Designing an antibody Fv against PTS lactose/cellobiose transporter subunit IIA

This site asks a binder to handle mixed chemistry on a mostly helical surface. The target, bacterial PTS lactose/cellobiose transporter subunit IIA, presents greasy side chains close to carboxylates, amides and hydroxyls, and covering those polar groups costs them their water. All structures and effects on binding here are a prediction model's plausible guesses, and none has been measured.

Target sequence: MFADEELVMELLVNAGQARSDAMEAIRCAGQKDWQGATQLMASSESACLQAHKIQTALISQDEGCGKIKVNLILIHAQDHLMNAILCQDLAREIISLRKELHA

Starting Fv: VH: QVQLQQSGAEVKKPGESLKISCKGSGYLSTYFRRGWVRQMPGKGLEWMGIISPANSVSRYSPSFQGQVTISADKSISTAYMQWSSLKASDTAMYYCARVIFVIDEYGGIYPPYALDIWGQGTMVTVSS VL: DIQMTQSPSTLSASVGDRVTITCRASQSIDDELAWYQQKPGKAPKLLIYQASNLLSGVPSRFSGSESGTEFTLTISSLQPDDFATYYCQQNYYSSRTFGQGTKLEIK

Predicted starting complex, target first:
Amino acid sequence: MFADEELVMELLVNAGQARSDAMEAIRCAGQKDWQGATQLMASSESACLQAHKIQTALISQDEGCGKIKVNLILIHAQDHLMNAILCQDLAREIISLRKELHA
Amino acid sequence: QVQLQQSGAEVKKPGESLKISCKGSGYLSTYFRRGWVRQMPGKGLEWMGIISPANSVSRYSPSFQGQVTISADKSISTAYMQWSSLKASDTAMYYCARVIFVIDEYGGIYPPYALDIWGQGTMVTVSS
Amino acid sequence: DIQMTQSPSTLSASVGDRVTITCRASQSIDDELAWYQQKPGKAPKLLIYQASNLLSGVPSRFSGSESGTEFTLTISSLQPDDFATYYCQQNYYSSRTFGQGTKLEIK
Repeated sequence: MFADEELVMELLVNAGQARSDAMEAIRCAGQKDWQGATQLMASSESACLQAHKIQTALISQDEGCGKIKVNLILIHAQDHLMNAILCQDLAREIISLRKELHA
Repeated sequence: QVQLQQSGAEVKKPGESLKISCKGSGYLSTYFRRGWVRQMPGKGLEWMGIISPANSVSRYSPSFQGQVTISADKSISTAYMQWSSLKASDTAMYYCARVIFVIDEYGGIYPPYALDIWGQGTMVTVSS
Repeated sequence: DIQMTQSPSTLSASVGDRVTITCRASQSIDDELAWYQQKPGKAPKLLIYQASNLLSGVPSRFSGSESGTEFTLTISSLQPDDFATYYCQQNYYSSRTFGQGTKLEIK
């Protein structure tokens, strides 16, 4: 069976929000808005948590034996989630660098 | 079809509290962020803040920080704005709007922060 | 804080005219600029996001462009339905600042 379309779209939305919040946190740090940067990184992490719950649900439905048929939309959604996670890691480093520059 | 329905017009006196609502319906409405925009009579648009109903994380415009409370209830896909003590200067139209849902050039769904679906507005009048 | 300055404040034009409205940012906002149309008594309506991307369902006579910190909304051939107030909004910084508006009046 294919993954539920709503779950795949929900994964995409949360991945996009996670990346967007991380990028905005970088911009806050550029303006010395450290509280804003912290809040946006927390929001980014919350969106990733929701996306991870969806992944866990899909993994459970697959039962480790391929019950979920993989299609291009599902692969695409996973790519965006992985990109969002990488973006978060880099955003944390950039924010730390900006704090150091203004210390 | 995604729609935002705001609560009805309010007539209040200074010092009273108020909570207005913005209910989302339609595909994935729980996950779309809601922005709040004020328009004072005869004036332009002012950004107030944003909330994600899914996790209740909010951010305020510096001009409105501490003046209002933005909150959400995920179970009914509803965002709220609340005043603890209204002032006559709070008389305005208050719009709730969805941050646009766009597929970008990489095929991702990113919120480019523009506001594509608007509620009808809630007129709040505060007078003695 | 970033300021968004629209010009002109009021513009009178005839049906069929080419109309240009300008929005200038006080500092770089990349392409993160949206344009809205608002008619009296109605909620605003999104026309353009990210400077030049026309929202689906918006007539093709509307277009947006950018040069540095200057952003332009163009209506190529003005129609009676285009009488409204137009606002720009920057979305690069979290303040998400609106311009003060341009009222387009049809002669």

Numbering runs sequentially along each chain. Antibody residues carry VH or VL, and unlabelled ones belong to the target. Each candidate is built on, and compared with, the best design so far, called the incumbent.

The first candidate, VH Y27W + L28Y + R59K, is expected to hurt binding. In the starting design, VH Tyr27 and Leu28 of CDR-H1 rest against Met9, with the tyrosine also on Glu6, while VH Arg59 of CDR-H2 pairs with Asp33 and leans on Leu40. The model cannot place the mutant with confidence, so there are no new contacts to interpret and no single mutation to blame.

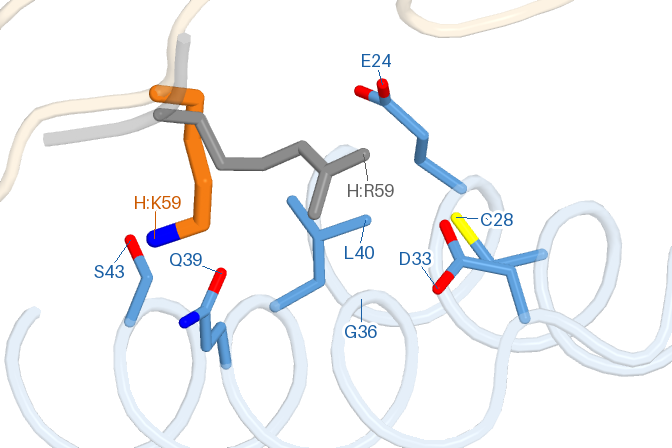
VH R59K near target Asp33, Gln39 and Leu40, with the old side chain gray, the new one orange and target residues blue. Dashes in these pictures mark polar contacts in a single prediction; the text follows the consensus of the predictions, so the two can differ.

VH Y31W + R59N is disfavored by the calculation. VH Tyr31 in CDR-H1 both covers and hydrogen-bonds to Glu10, and its backbone bonds to Gln17. Tryptophan lies against Glu10 and Gln50 but makes neither bond. VH Asn59 finds a hydrogen bond to Gln39 while giving up Asp33 and Leu40. Either loss of a carboxylate partner could be responsible.

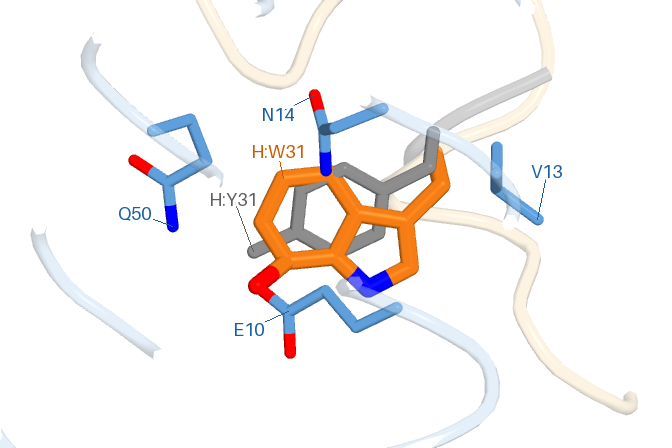
VH Y31W with target Glu10, Val13, Asn14 and Gln50.

With VH Y31R + F32W, predicted affinity decreases. VH Arg31 forms a salt bridge with Glu10, touches Val13 and keeps the backbone bond to Gln17. Next door, VH Phe32 packs against Val13, whereas its bulkier replacement only grazes Gln17. An exposed ion pair may not repay the lost aromatic packing, although the two effects cannot be separated.

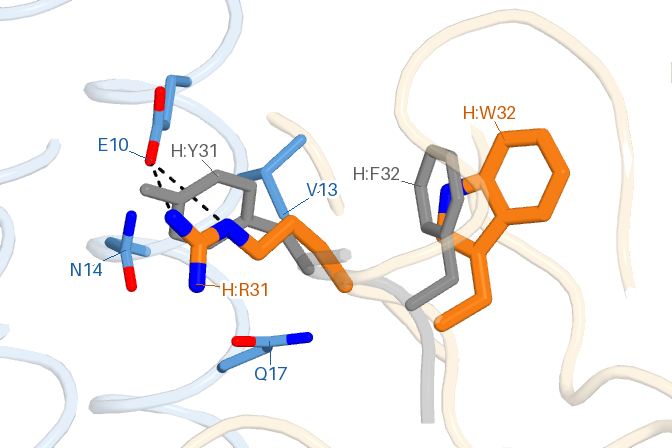
VH Y31R + F32W with target Glu10, Val13, Asn14 and Gln17.

VH F101V + Y106R + Y110L, all in CDR-H3, leaves predicted affinity about the same, and the incumbent stays. Shrinking VH Phe101 removes its contact with Met9 and Val13, and VH Ile109 also slips off Val13. VH position 106 only brushes the target before and after, and VH position 110 has no lasting contact. The contacts do not explain why the lost packing costs so little.

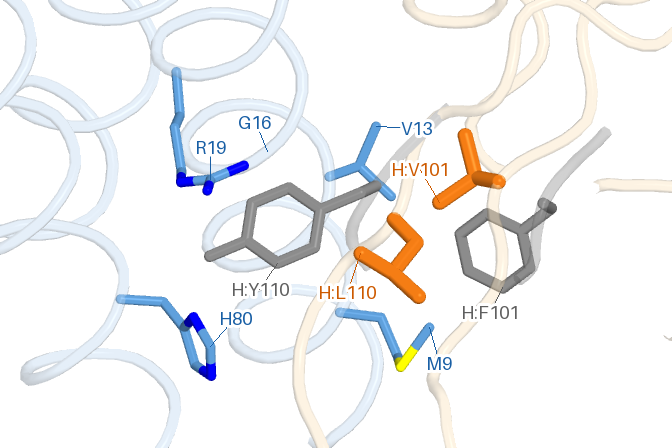
VH F101V + Y110L with target Met9, Val13, Gly16, Arg19 and His80.

VH T30H + P111I is expected to help and becomes the incumbent. In CDR-H3, VH Pro111 touches Ser20, and isoleucine extends that contact to Gln17. VH position 30 has no stable partner as either residue. Elsewhere, VH Tyr31 gains packing on Val13 and Asn14 and a hydrogen bond to Asn14, while VH Asn55 leaves Ser46 and VL Tyr92 loses its backbone bond to Arg27. A closer fit along the Val13 to Ser20 stretch is a plausible reason, but neither mutation is tested alone.

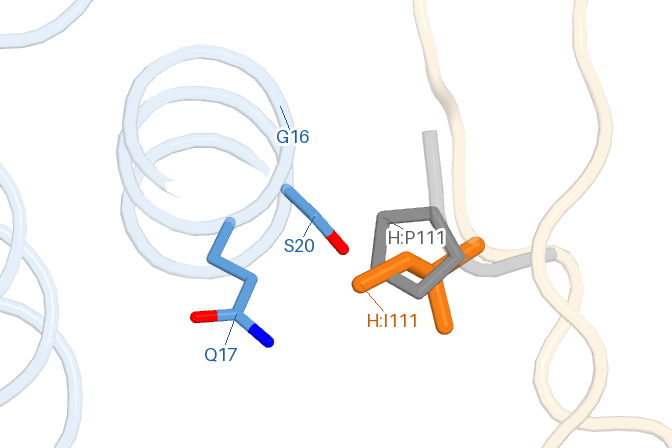
VH P111I with target Gly16, Gln17 and Ser20.

VH G108Y is expected to be a weaker binder. The glycine, in CDR-H3, hydrogen-bonds to His80 through its backbone. Tyrosine instead lies against His80 and bonds to Asn83, while VH Gly107 takes up a backbone bond to His80. These look like useful contacts and do not account for the decline. Perhaps the loop, as it stands here, accommodates a side chain poorly.

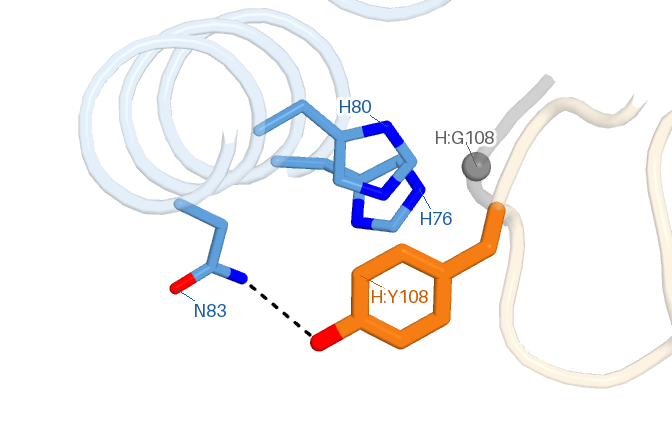
VH G108Y with target His76, His80 and Asn83.

VH Y106F is essentially neutral in the calculation and is not kept. In this incumbent, VH Tyr106 bonds to His76 and His80 through its backbone, and phenylalanine makes only glancing contact with them. The deleted hydroxyl has no target partner, which fits the tolerance this position shows for arginine too.

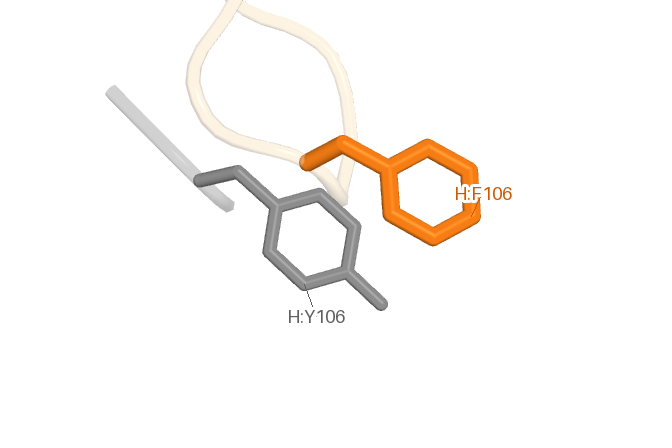
VH Y106F, with no target residue near enough to be drawn.

Predicted affinity decreases sharply with VH R33S. VH Arg33 in CDR-H1 forms a salt bridge with Asp21, and the short, neutral serine bonds to Gln17 instead. VH Tyr113 picks up a hydrogen bond to Asp21, but VH Tyr27 leaves Glu6, and VH Tyr31 loses its Val13 packing and Asn14 bond. As a lone mutation, this is good evidence that the arginine matters, probably by balancing the carboxylate and holding the loop in place.

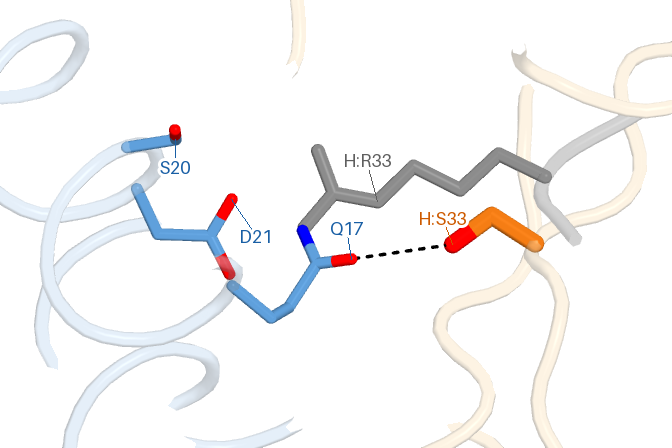
VH R33S with target Gln17, Ser20 and Asp21.

The calculation disfavors VH I109F + VL R96K. VH Ile109 in CDR-H3 sits on Leu12 and Val13, and phenylalanine keeps Leu12 but trades Val13 for Gly16 and His80. In CDR-L3, VL Arg96 pairs with Glu24, whereas lysine, shorter and with a less extended charged group, holds no steady contact. The altered hydrophobic fit, the missing ion pair or both could explain the result.

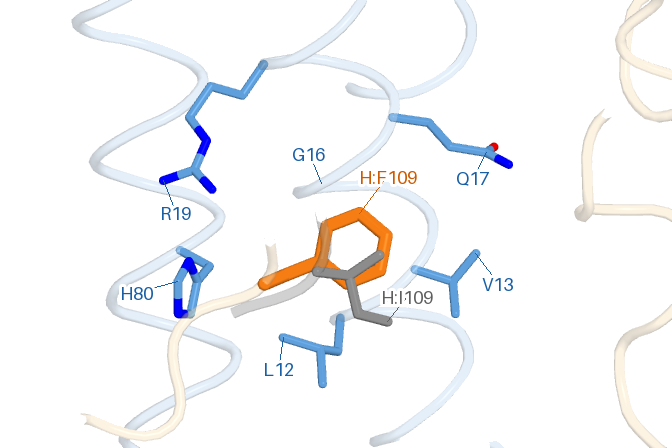
VH I109F with target Leu12, Val13, Gly16 and His80.

VH R33M + VL Y93D is expected to be a much weaker binder. Methionine is long but has no charge to offer Asp21, and aspartate replaces the CDR-L3 ring that rests on Gln31. No reliable bound arrangement emerges. The outcome agrees with the serine result at VH position 33, so it says little about VL Asp93 itself.

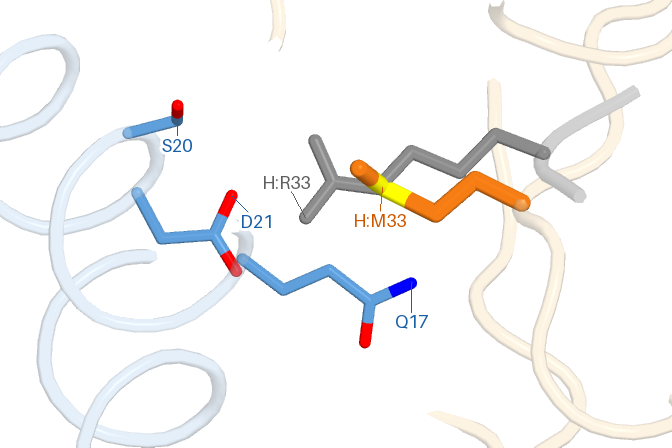
VH R33M with target Gln17, Ser20 and Asp21.

VH Y113N makes no appreciable difference to predicted affinity, so the tyrosine stays. VH Tyr113 in CDR-H3 hydrogen-bonds to Ser20 and Glu24 and packs against the latter, while asparagine scarcely reaches Glu24. Those bonds may be worth little more than the bonds to water they replace.

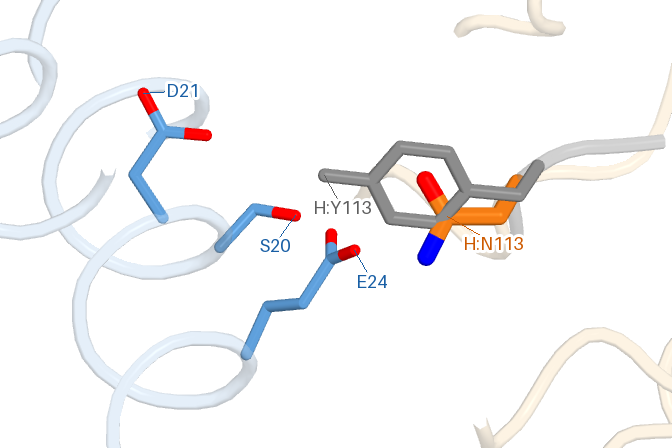
VH Y113N with target Ser20, Asp21 and Glu24.

VH F101M + G108Y + I111L is favored by the calculation and takes over as incumbent. VH Phe101 has no persistent contact by now, and methionine only skims Val13 and Gln17. VH Tyr108 exchanges the glycine's backbone bond for packing on His80 and Asn83. VH Leu111 bonds to Ser20 through its backbone, where isoleucine packs on Gln17 and Ser20, and VL Tyr92 gains a backbone bond to Gln31. Since VH G108Y alone is predicted to hurt, its companions either outweigh it or reshape CDR-H3 to suit it.

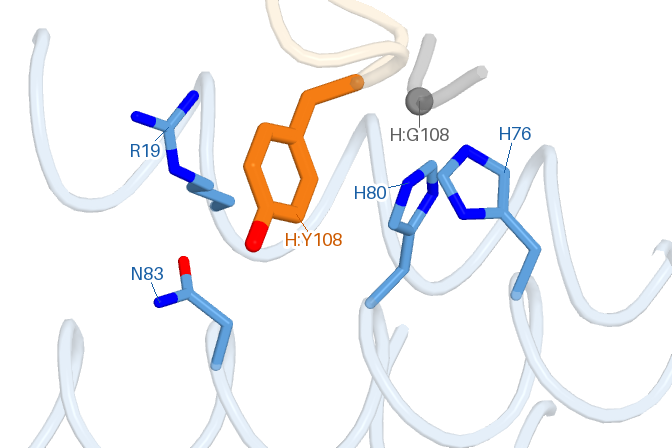
VH G108Y with target Arg19, His76, His80 and Asn83.

VH Y27L + R33A is expected to hurt badly. VH Leu27 still touches Glu6 but lacks the tyrosine's hydrogen bond to that residue's backbone. VH Ala33 gives up the Asp21 salt bridge and finds no other partner. Gains elsewhere, including VH Met101 on Val13, do not compensate. Given the serine result, the lost charge is the likelier main cause.

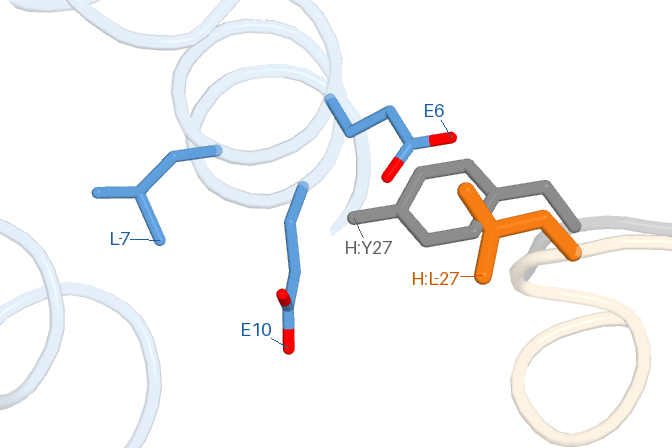
VH Y27L with target Glu6, Leu7 and Glu10.

Predicted affinity increases with VH V57I, making it the new incumbent. In CDR-H2, valine touches Ser43, and isoleucine covers Ala42 as well. The backbone of neighboring VH Ser58 also gains a hydrogen bond to Gln39. The small side chains on this part of the helix appear to leave room for an extra carbon, and the gain belongs to this mutation alone.

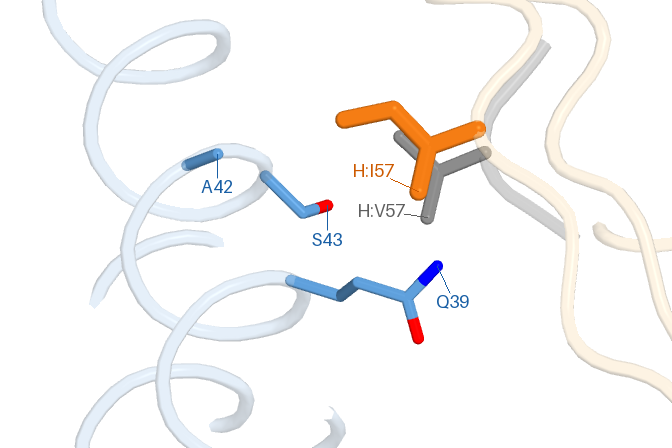
VH V57I with target Gln39, Ala42 and Ser43.

VH N55D + L111I is expected to weaken binding. Aspartate keeps the hydrogen bond that VH Asn55 now makes to Ser43, but adds a negative charge facing a rather acidic target. VH Ile111 returns to packing on Gln17 and Ser20 without the backbone bond. VH Leu28 loses Met9 and VH Arg59 loses its bond to Gln39, though it and VH Met101 gain some packing. Either the charge or the reversion could be at fault.

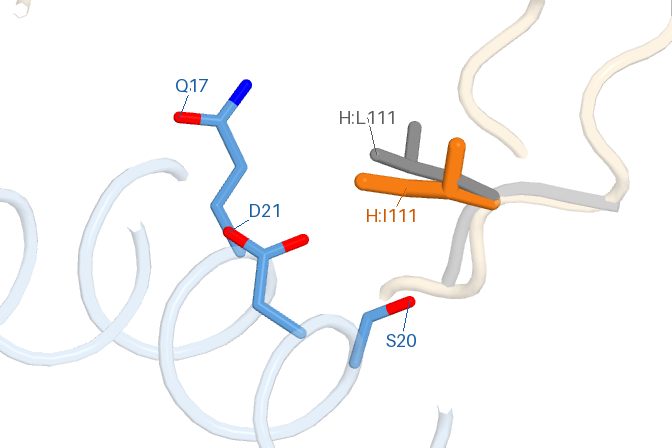
VH L111I with target Gln17, Ser20 and Asp21.

VH Y31V + R33K + Y113H is disfavored by the calculation. VH Val31 retains packing on Glu10 and Val13 and the backbone bond to Gln17, but loses the Glu10 hydrogen bond and all contact with Asn14. VH Lys33 preserves the Asp21 salt bridge and touches Gln17, and VH His113 bonds to Glu24 where tyrosine now only packs. VH His30 picks up Glu10, while VH Ser58 loses its bond to Gln39. The decline is milder than with any neutral residue tried at VH position 33, suggesting that charge matters there. The missing VH Tyr31 may explain some of the loss.

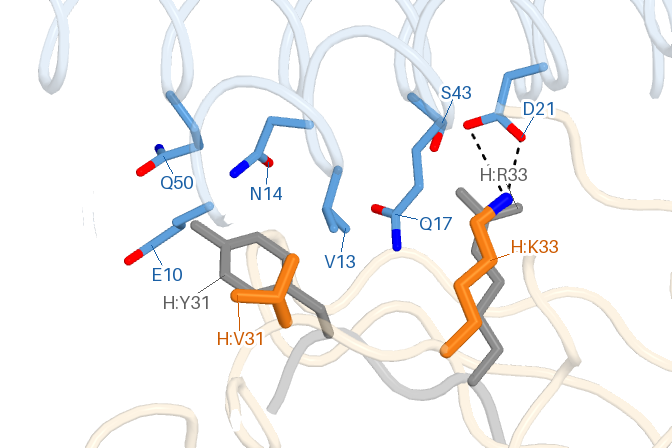
VH Y31V + R33K with target Glu10, Val13, Asn14, Gln17 and Asp21.

The best design overall carries VH T30H + V57I + F101M + G108Y + P111L. It is expected to be a much stronger binder than the starting Fv, and its interface is modelled with confidence.

Final Fv: VH: QVQLQQSGAEVKKPGESLKISCKGSGYLSHYFRRGWVRQMPGKGLEWMGIISPANSISRYSPSFQGQVTISADKSISTAYMQWSSLKASDTAMYYCARVIMVIDEYGYIYLPYALDIWGQGTMVTVSS VL: DIQMTQSPSTLSASVGDRVTITCRASQSIDDELAWYQQKPGKAPKLLIYQASNLLSGVPSRFSGSESGTEFTLTISSLQPDDFATYYCQQNYYSSRTFGQGTKLEIK

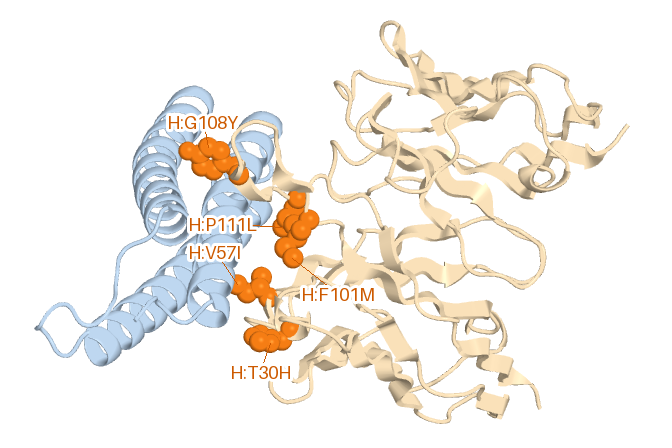
The final complex, with the target pale blue, the binder pale orange and side chains that differ from the start as orange spheres.

Above all, the predictions favor a positive charge at VH position 33 facing Asp21, with arginine the best-supported choice. They also favor keeping VH Tyr31, whose ring and polar groups suit Glu10, Val13 and Asn14, along with VH Arg59 opposite Asp33 and VL Arg96 opposite Glu24, though these are only ever changed in combinations. The final model also pairs VL Glu32 with Arg27 and rests VL Tyr92 and Tyr93 on Gln31, while VH Tyr27 and Leu28 cover Met9.

For packing, the calculation prefers medium-sized aliphatic side chains: VH Ile57 on Ala42 and Ser43 and, less certainly, VH Ile109 on Leu12 and Val13 and VH Leu111 beside Ser20. VH Tyr108, lying on Arg19, His80 and Asn83, is favored only in the company of VH Met101 and Leu111. VH positions 106 and 113 look tolerant. The predictions argue most strongly against a neutral residue opposite Asp21, and more tentatively against tryptophan in CDR-H1, lysine in place of the salt-bridging arginines, and aspartate at VH position 55.